The target is a MORN repeat protein from Flavobacteriaceae.

Target sequence: MKKLILLLIILTSCKSNSQDIKEIKYSDLDIIISKDSAMVFSVNNKLLNGKYKFIYEGSTHYALGKFVDGRGEGKSEYYIDGMLKGTNELQNGLQNDLSIIYDKTGEVKWKIEMVNGKKHGLCWTKDVGEEYYIMDKKVTKEEFEDYEQNKKRQ

Starting binder sequence: MEEFELDEDEEVDEDEEDYFGGPDALVFFASKAKNKELKEYAVEFLNKRKKGMSEEDAKEAARIIKAILK

Here is the predicted structure of the unmutated complex.
Amino acid sequence: MKKLILLLIILTSCKSNSQDIKEIKYSDLDIIISKDSAMVFSVNNKLLNGKYKFIYEGSTHYALGKFVDGRGEGKSEYYIDGMLKGTNELQNGLQNDLSIIYDKTGEVKWKIEMVNGKKHGLCWTKDVGEEYYIMDKKVTKEEFEDYEQNKKRQ
Amino acid sequence: MEEFELDEDEEVDEDEEDYFGGPDALVFFASKAKNKELKEYAVEFLNKRKKGMSEEDAKEAARIIKAILK
């Protein structure tokens, strides 16, 4: 009896419930855009905190995201039919680092380097190839390389 | 107040509608909009259609996403 109770306590402690993924419907979601252009998410006037799965009833579409005070933080993922269709990296509600979008066969279709919600670096498209950006301004590869080299000297 | 105008004549094929025509896709891609007016349009569109999207709504959502990706 005592050993079984201890085992159950250990099992529940290992699960601990910390940061379980909460499932919410898109119909319950409120979104506003803050002054700095970040999207801010809430349900019933309460800012989202923690990990969420957003579902659209009657659909195979869903998204996964982590939130701090209603702002996306870290990796977010978008799925159709159980297949990953896109990933974002978010910092304080703005895209930062790499965004990837897949086609219906699961191959990479777009790869977008982002800094604080703006295209910066390589933007690769399966059909077009390589494009380069400096803070949302399309530039040549040479211009981008010059920019990055000058930044290192400073 | 200046309003964003979307190309409502743009064709949306069946694959685009399937992949872009849901509220989950619109939320995911709206964060990529560099134009604040387009981002606001996408969010307002979603907030007004919380109960669901008709076929025409799904096509419009796909058009919004295509505009974001340009």

All structures and binding outcomes described here are computed predictions, not measurements.

## Variant 1: position 23

The substitution P to F at position 23, in the binder's second helix, is predicted to be neutral. Proline rests against target Y26 and Y56, and the larger phenylalanine finds only the same partners. The starting design remains the parent sequence, the best so far and the base for the next variant.

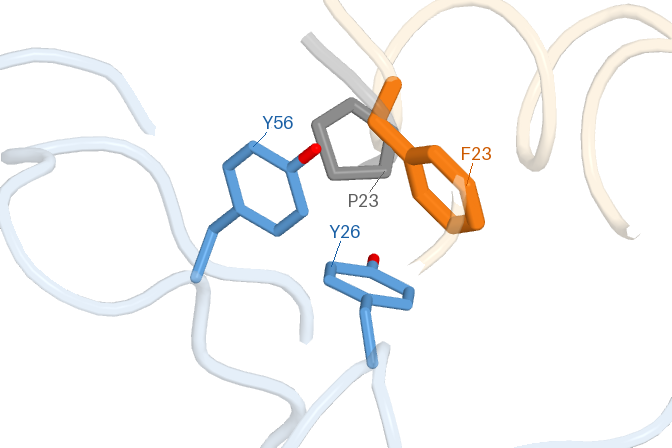
P to F at position 23 is shown with the old side chain in gray, the new one in orange, and target Y26 and Y56 in blue. Here and below, any dashes link polar atoms that lie close in one sampled model; the text counts only contacts that most of the models share.

## Variant 2: positions 39 and 50

With K to A at position 39 and K to R at position 50, predicted affinity is lower. In helix 3, binder K39 lies against target I33 and M39 and hydrogen-bonds to the S37 backbone, whereas alanine only grazes I33. At loop position 50, a salt bridge to target D30 gives way to a hydrogen bond with the target's L29 backbone. The binder also shifts on the target. Neither substitution can be blamed alone, and both are dropped.

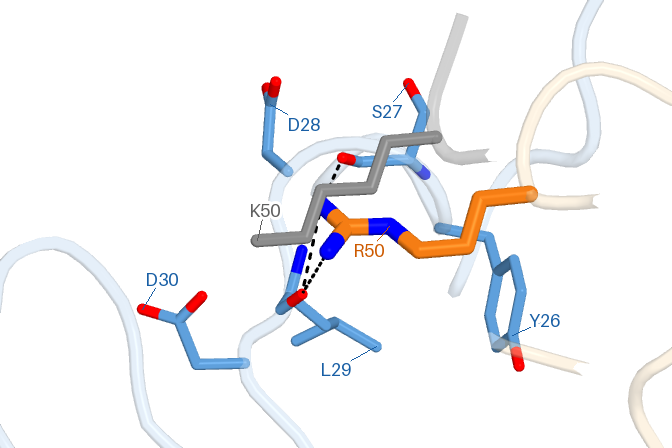
K to R at position 50 appears beside target S27, L29 and D30.

## Variant 3: position 69

Changing L to V at position 69, in helix 4, leaves predicted affinity about the same. The shorter valine loses leucine's contact with target W110 and merely brushes target K119, suggesting that this packing contributes little. The parent sequence keeps leucine.

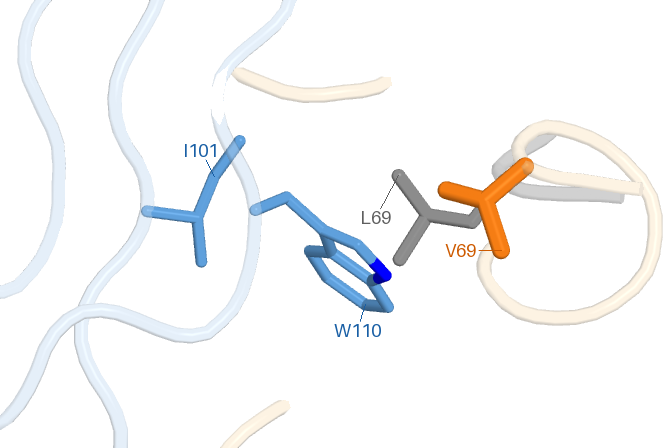
L to V at position 69 is drawn with target I101 and W110.

## Variant 4: position 70

K to A at position 70, the binder's last residue, has no appreciable predicted effect and is not kept. Lysine hardly reaches target K119 and alanine has no stable partner, so there is probably little to lose.

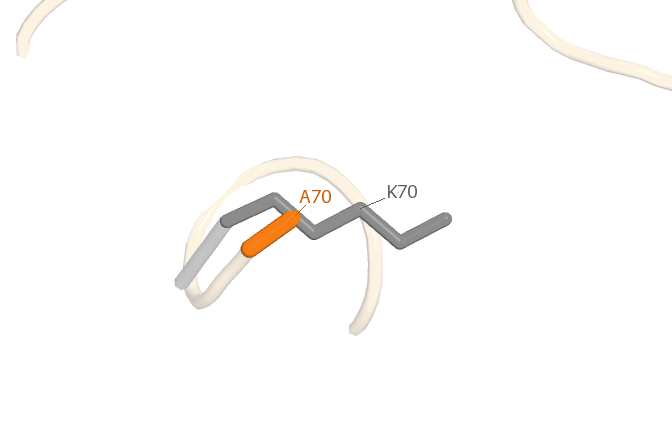
K to A at position 70 has no target residue near enough to be drawn.

## Variant 5: position 15

The modelled interaction holds steady with D to F at position 15, in helix 1. Aspartate forms a salt bridge with target K104, while phenylalanine lies against target D103, K104 and K109. Lysine's long hydrocarbon stem can support a ring, so packing may offset the lost charge pair. The parent sequence is unchanged.

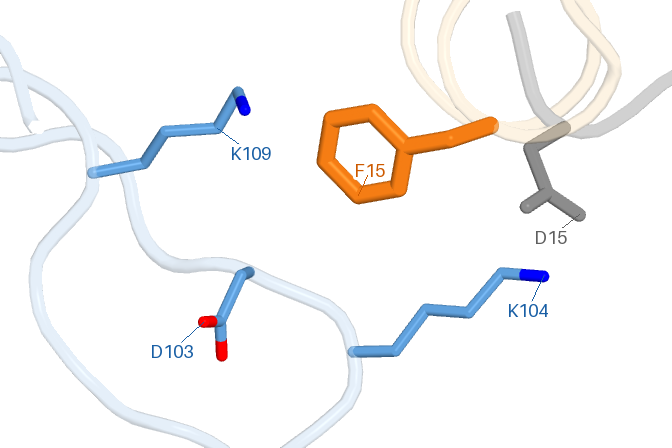
D to F at position 15 is shown among target D103, K104 and K109.

## Variant 6: positions 27 and 39

Combining V to S at position 27 with K to R at position 39 is predicted to be deleterious, and the pair is discarded. In the parent sequence, V27 of helix 2 sits against target Y26, I31 and F41, and K39 lies along target I33 and M39. The variant cannot be placed reliably, so its contacts are unknown. A small polar serine may suit that hydrophobic patch poorly, but the arginine could also be responsible.

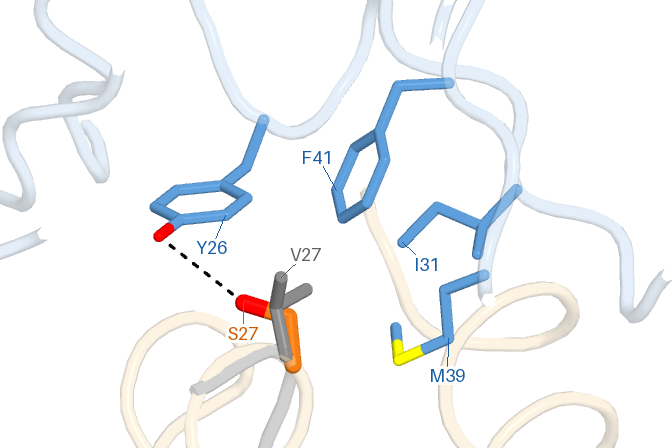
V to S at position 27 is drawn with target Y26, I31, M39 and F41.

## Variant 7: positions 28 and 69

For F to L at position 28 together with L to I at position 69, the predicted effect is negative. Binder F28, in helix 2, covers target Y78, G86, T87 and N88. Leucine retains only the Y78 packing, though its backbone hydrogen-bonds to N88. Binder I69 keeps target W110 and adds contacts with I112 and K119. Loss of the broad ring seems the likelier cause, but this pair cannot establish that. Neither substitution is carried forward.

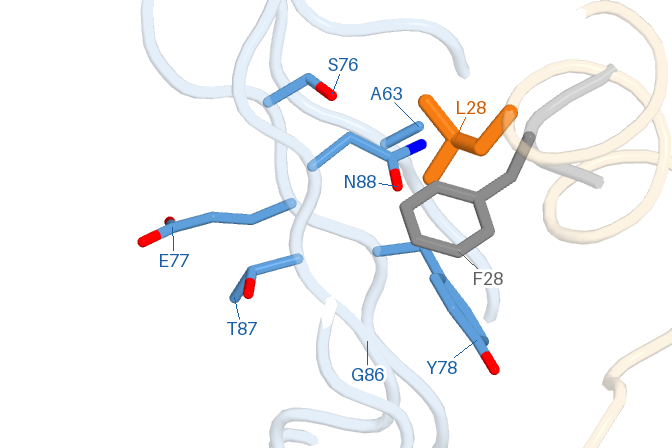
F to L at position 28 appears with target residues including Y78, G86, T87 and N88.

## Variant 8: positions 30 and 69

A to I at position 30 and L to F at position 69 are together predicted to be neutral. In helix 2, isoleucine meets target M39 just as alanine does, while binder residue 69 trades target W110 for I112. The extra hydrophobic bulk brings no evident benefit, and the parent sequence stands.

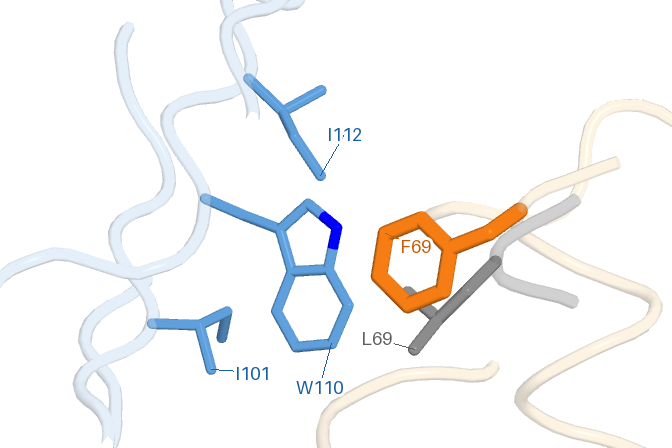
L to F at position 69 is shown near target I101, W110 and I112.

## Variant 9: positions 32 and 50

Predicted affinity is essentially unchanged by K to R at position 32 plus K to A at position 50. Binder K32, in helix 2, hydrogen-bonds to target N88, Q95 and S99, whereas arginine only leans on Q95. Alanine at position 50 gives up the salt bridge to target D30 and touches target Y26. These polar links may be worth little because water competes for them, or new packing by binder L46 and M53 may compensate. The pair is not adopted.

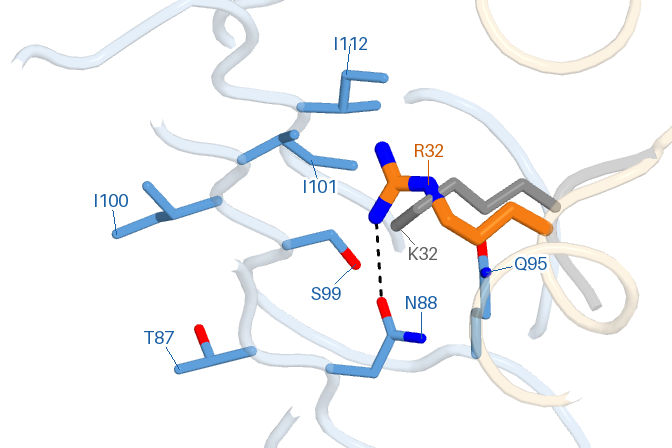
K to R at position 32 is drawn with target residues including N88, Q95 and S99.

## Variant 10: position 69

L to M at position 69 makes little difference to the modelled interaction. Methionine, also nonpolar and similar in size, takes over leucine's contact with target W110. The parent sequence stays as it is.

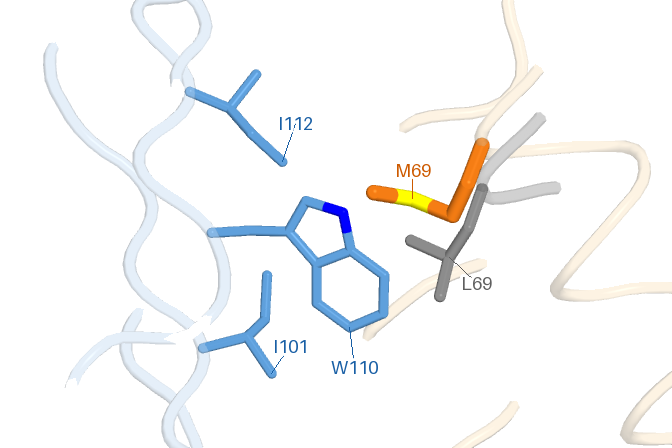
L to M at position 69 appears beside target I101, W110 and I112.

## Variant 11: position 50

With K to H at position 50, the modelled interaction gets weaker, so lysine stays. Binder K50 touches target S27 and pairs with target D30, but the histidine variant has no trustworthy placement to compare. Losing the salt bridge is an incomplete explanation, since the alanine in variant 9 also removes it without a net penalty. The contacts leave this result unexplained.

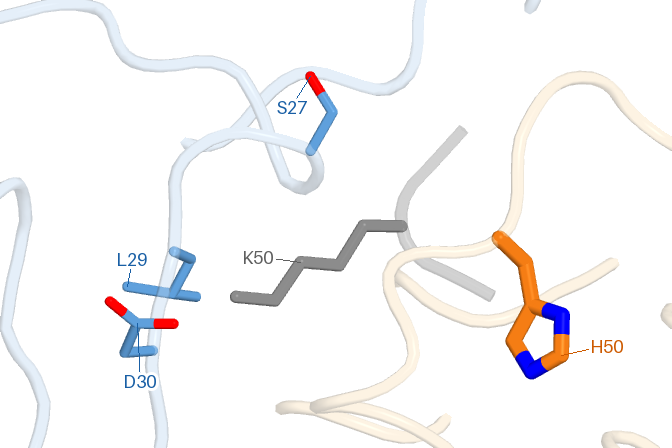
K to H at position 50 is overlaid on the parent sequence's pose, beside target S27, L29 and D30.

## Variant 12: position 24

D to F at position 24 gives much higher predicted affinity. In helix 2, aspartate hydrogen-bonds to target H61 and the backbone of target Y62. Phenylalanine gives up those bonds and nestles among target Y26, F54, I55, Y56, H61, Y62 and A63.

This pocket is largely aromatic and hydrophobic. Burying a carboxylate means stripping away tightly held water, whereas burying a nonpolar ring is favorable, which probably explains the gain. Elsewhere, binder F28 gains target I101 and binder F29 gains target W110, while binder V27 loses target Y26 and I31. This variant becomes the parent sequence.

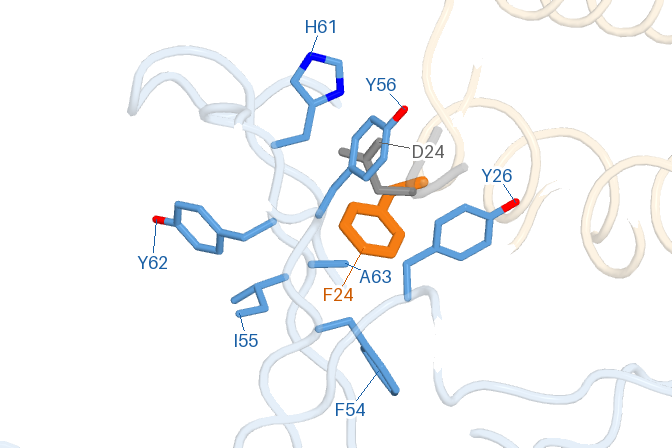
D to F at position 24 is shown with target Y26, F54, I55, Y56, H61, Y62 and A63.

## Variant 13: positions 19 and 31

The predicted effect of Y to E at position 19 with S to N at position 31 is positive. In helix 1, tyrosine lies against target D103 and K104 and hydrogen-bonds to the K104 backbone, while glutamate forms a salt bridge with target K109. In helix 2, serine's hydrogen bond to target Q95 is replaced by asparagine packing against target M39 and Q95. An acid plausibly suits the nearby lysines, and asparagine may fill its space better, but their contributions cannot be separated. Both join F24 in the parent sequence.

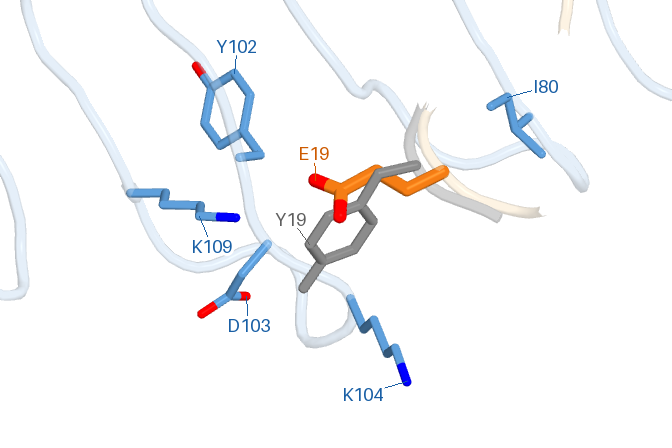
Y to E at position 19 appears with target residues including D103, K104 and K109.

## Variant 14: positions 27 and 49

Pairing V to M at position 27 with R to A at position 49 is predicted to be neutral. Valine now touches only target F41, and methionine reaches target Y26, I31 and M39 instead. Binder R49, in a loop, hydrogen-bonds through its backbone to target Y26, which alanine only skims. Gains and losses might cancel, or both might be small. Neither substitution is kept.

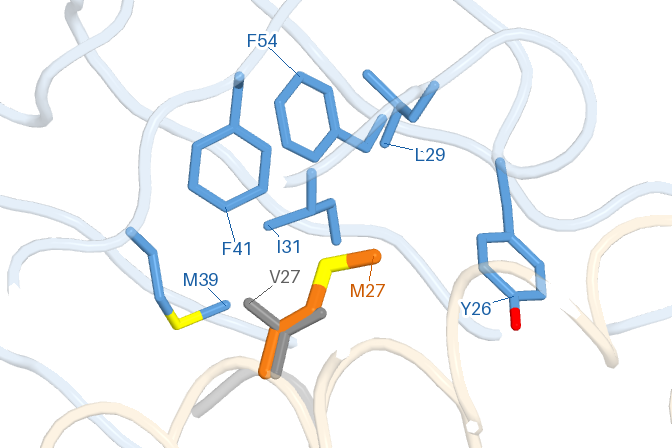
V to M at position 27, from the paired variant, is drawn with target residues including Y26, I31, M39 and F41.

## Variant 15: position 27

On its own, V to M at position 27 also leaves predicted affinity about level. Methionine again exchanges target F41 for Y26, I31 and M39, so either hydrophobic side chain appears to serve. Comparison with variant 14 further suggests that the binder's R49 side chain matters little. The parent sequence retains valine.

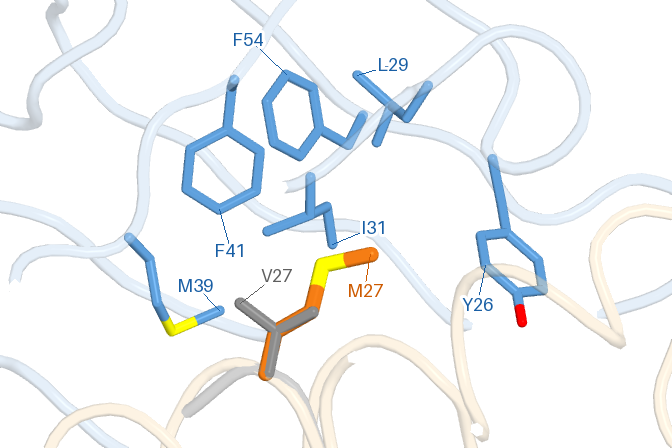
V to M at position 27 alone is shown with target residues including Y26, I31, M39 and F41.

## Variant 16: position 30

The modelled interaction is about as strong with A to F at position 30 as without it. Alanine scarcely reaches target M39, while phenylalanine spreads over target I33, S37, A38 and M39. Binder N31 loses its own contact with M39, so the ring may partly replace existing packing. Alanine stays in the parent sequence.

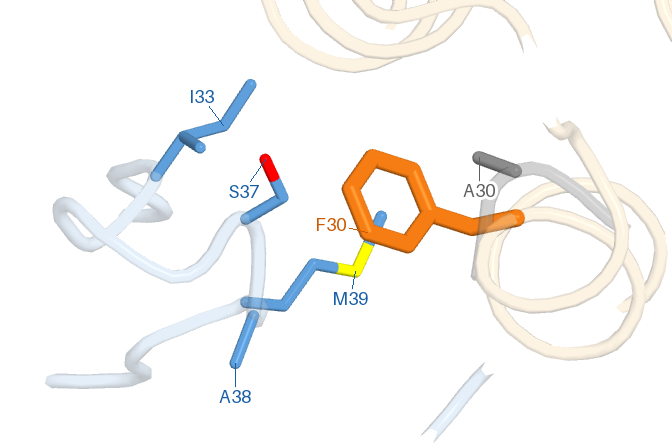
A to F at position 30 appears beside target I33, S37, A38 and M39.

## Variant 17: position 28

F to M at position 28 lowers predicted affinity and is not retained. Methionine touches the same target residues as phenylalanine, namely Y78, G86, T87, N88 and I101, and its backbone adds a hydrogen bond to target Q95. Elsewhere, binder F24 loses target I55 and binder L46 loses target Y26. A flat, rigid ring may fit these strands better than a flexible aliphatic chain, an inference that also agrees with the leucine in variant 7.

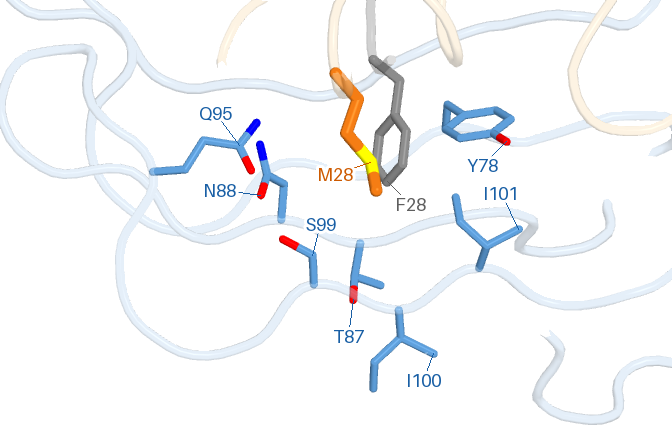
F to M at position 28 is drawn with target residues including Y78, T87, N88, Q95 and I101.

## What the predictions favor

The best design is variant 13, with much higher predicted affinity than the start and a confidently modelled interface. It carries Y to E at position 19, D to F at position 24 and S to N at position 31.

Final binder sequence: MEEFELDEDEEVDEDEEDEFGGPFALVFFANKAKNKELKEYAVEFLNKRKKGMSEEDAKEAARIIKAILK

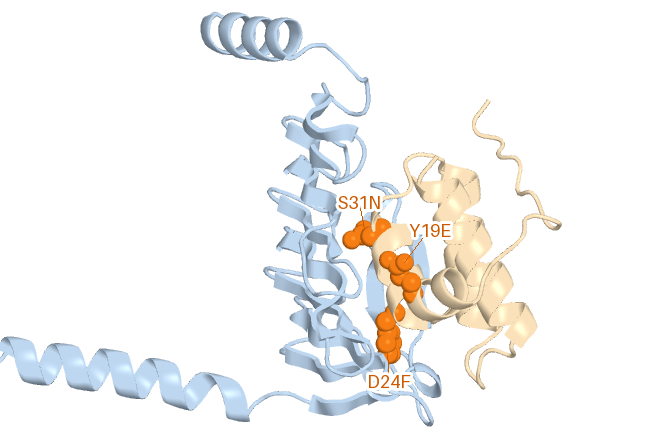
The whole final complex shows the target in pale blue and the binder in pale orange, with side chains that differ from the start as orange spheres.

Above all, the predictions favor aromatic anchors on the binder's second helix. Phenylalanine at position 24 fills the pocket around target Y26, F54, Y56 and Y62, and phenylalanine at position 28 covers target Y78, G86, T87, N88 and I101. Between them, position 27 accommodates a hydrophobic valine or methionine. Glutamate at position 19, facing target K109, and asparagine at position 31, beside target M39 and Q95, are favored as a pair.

The predictions argue against aspartate at binder position 24, an aliphatic replacement for the ring at 28, and histidine at 50. Keeping position 27 nonpolar and lysine at 39 is prudent, although that evidence comes from combined substitutions. Binder positions 15, 23, 30 and 69 tolerate larger hydrophobic side chains with no predicted gain, so this target appears to reward a ring where its surface has a matching site, and added bulk elsewhere does little.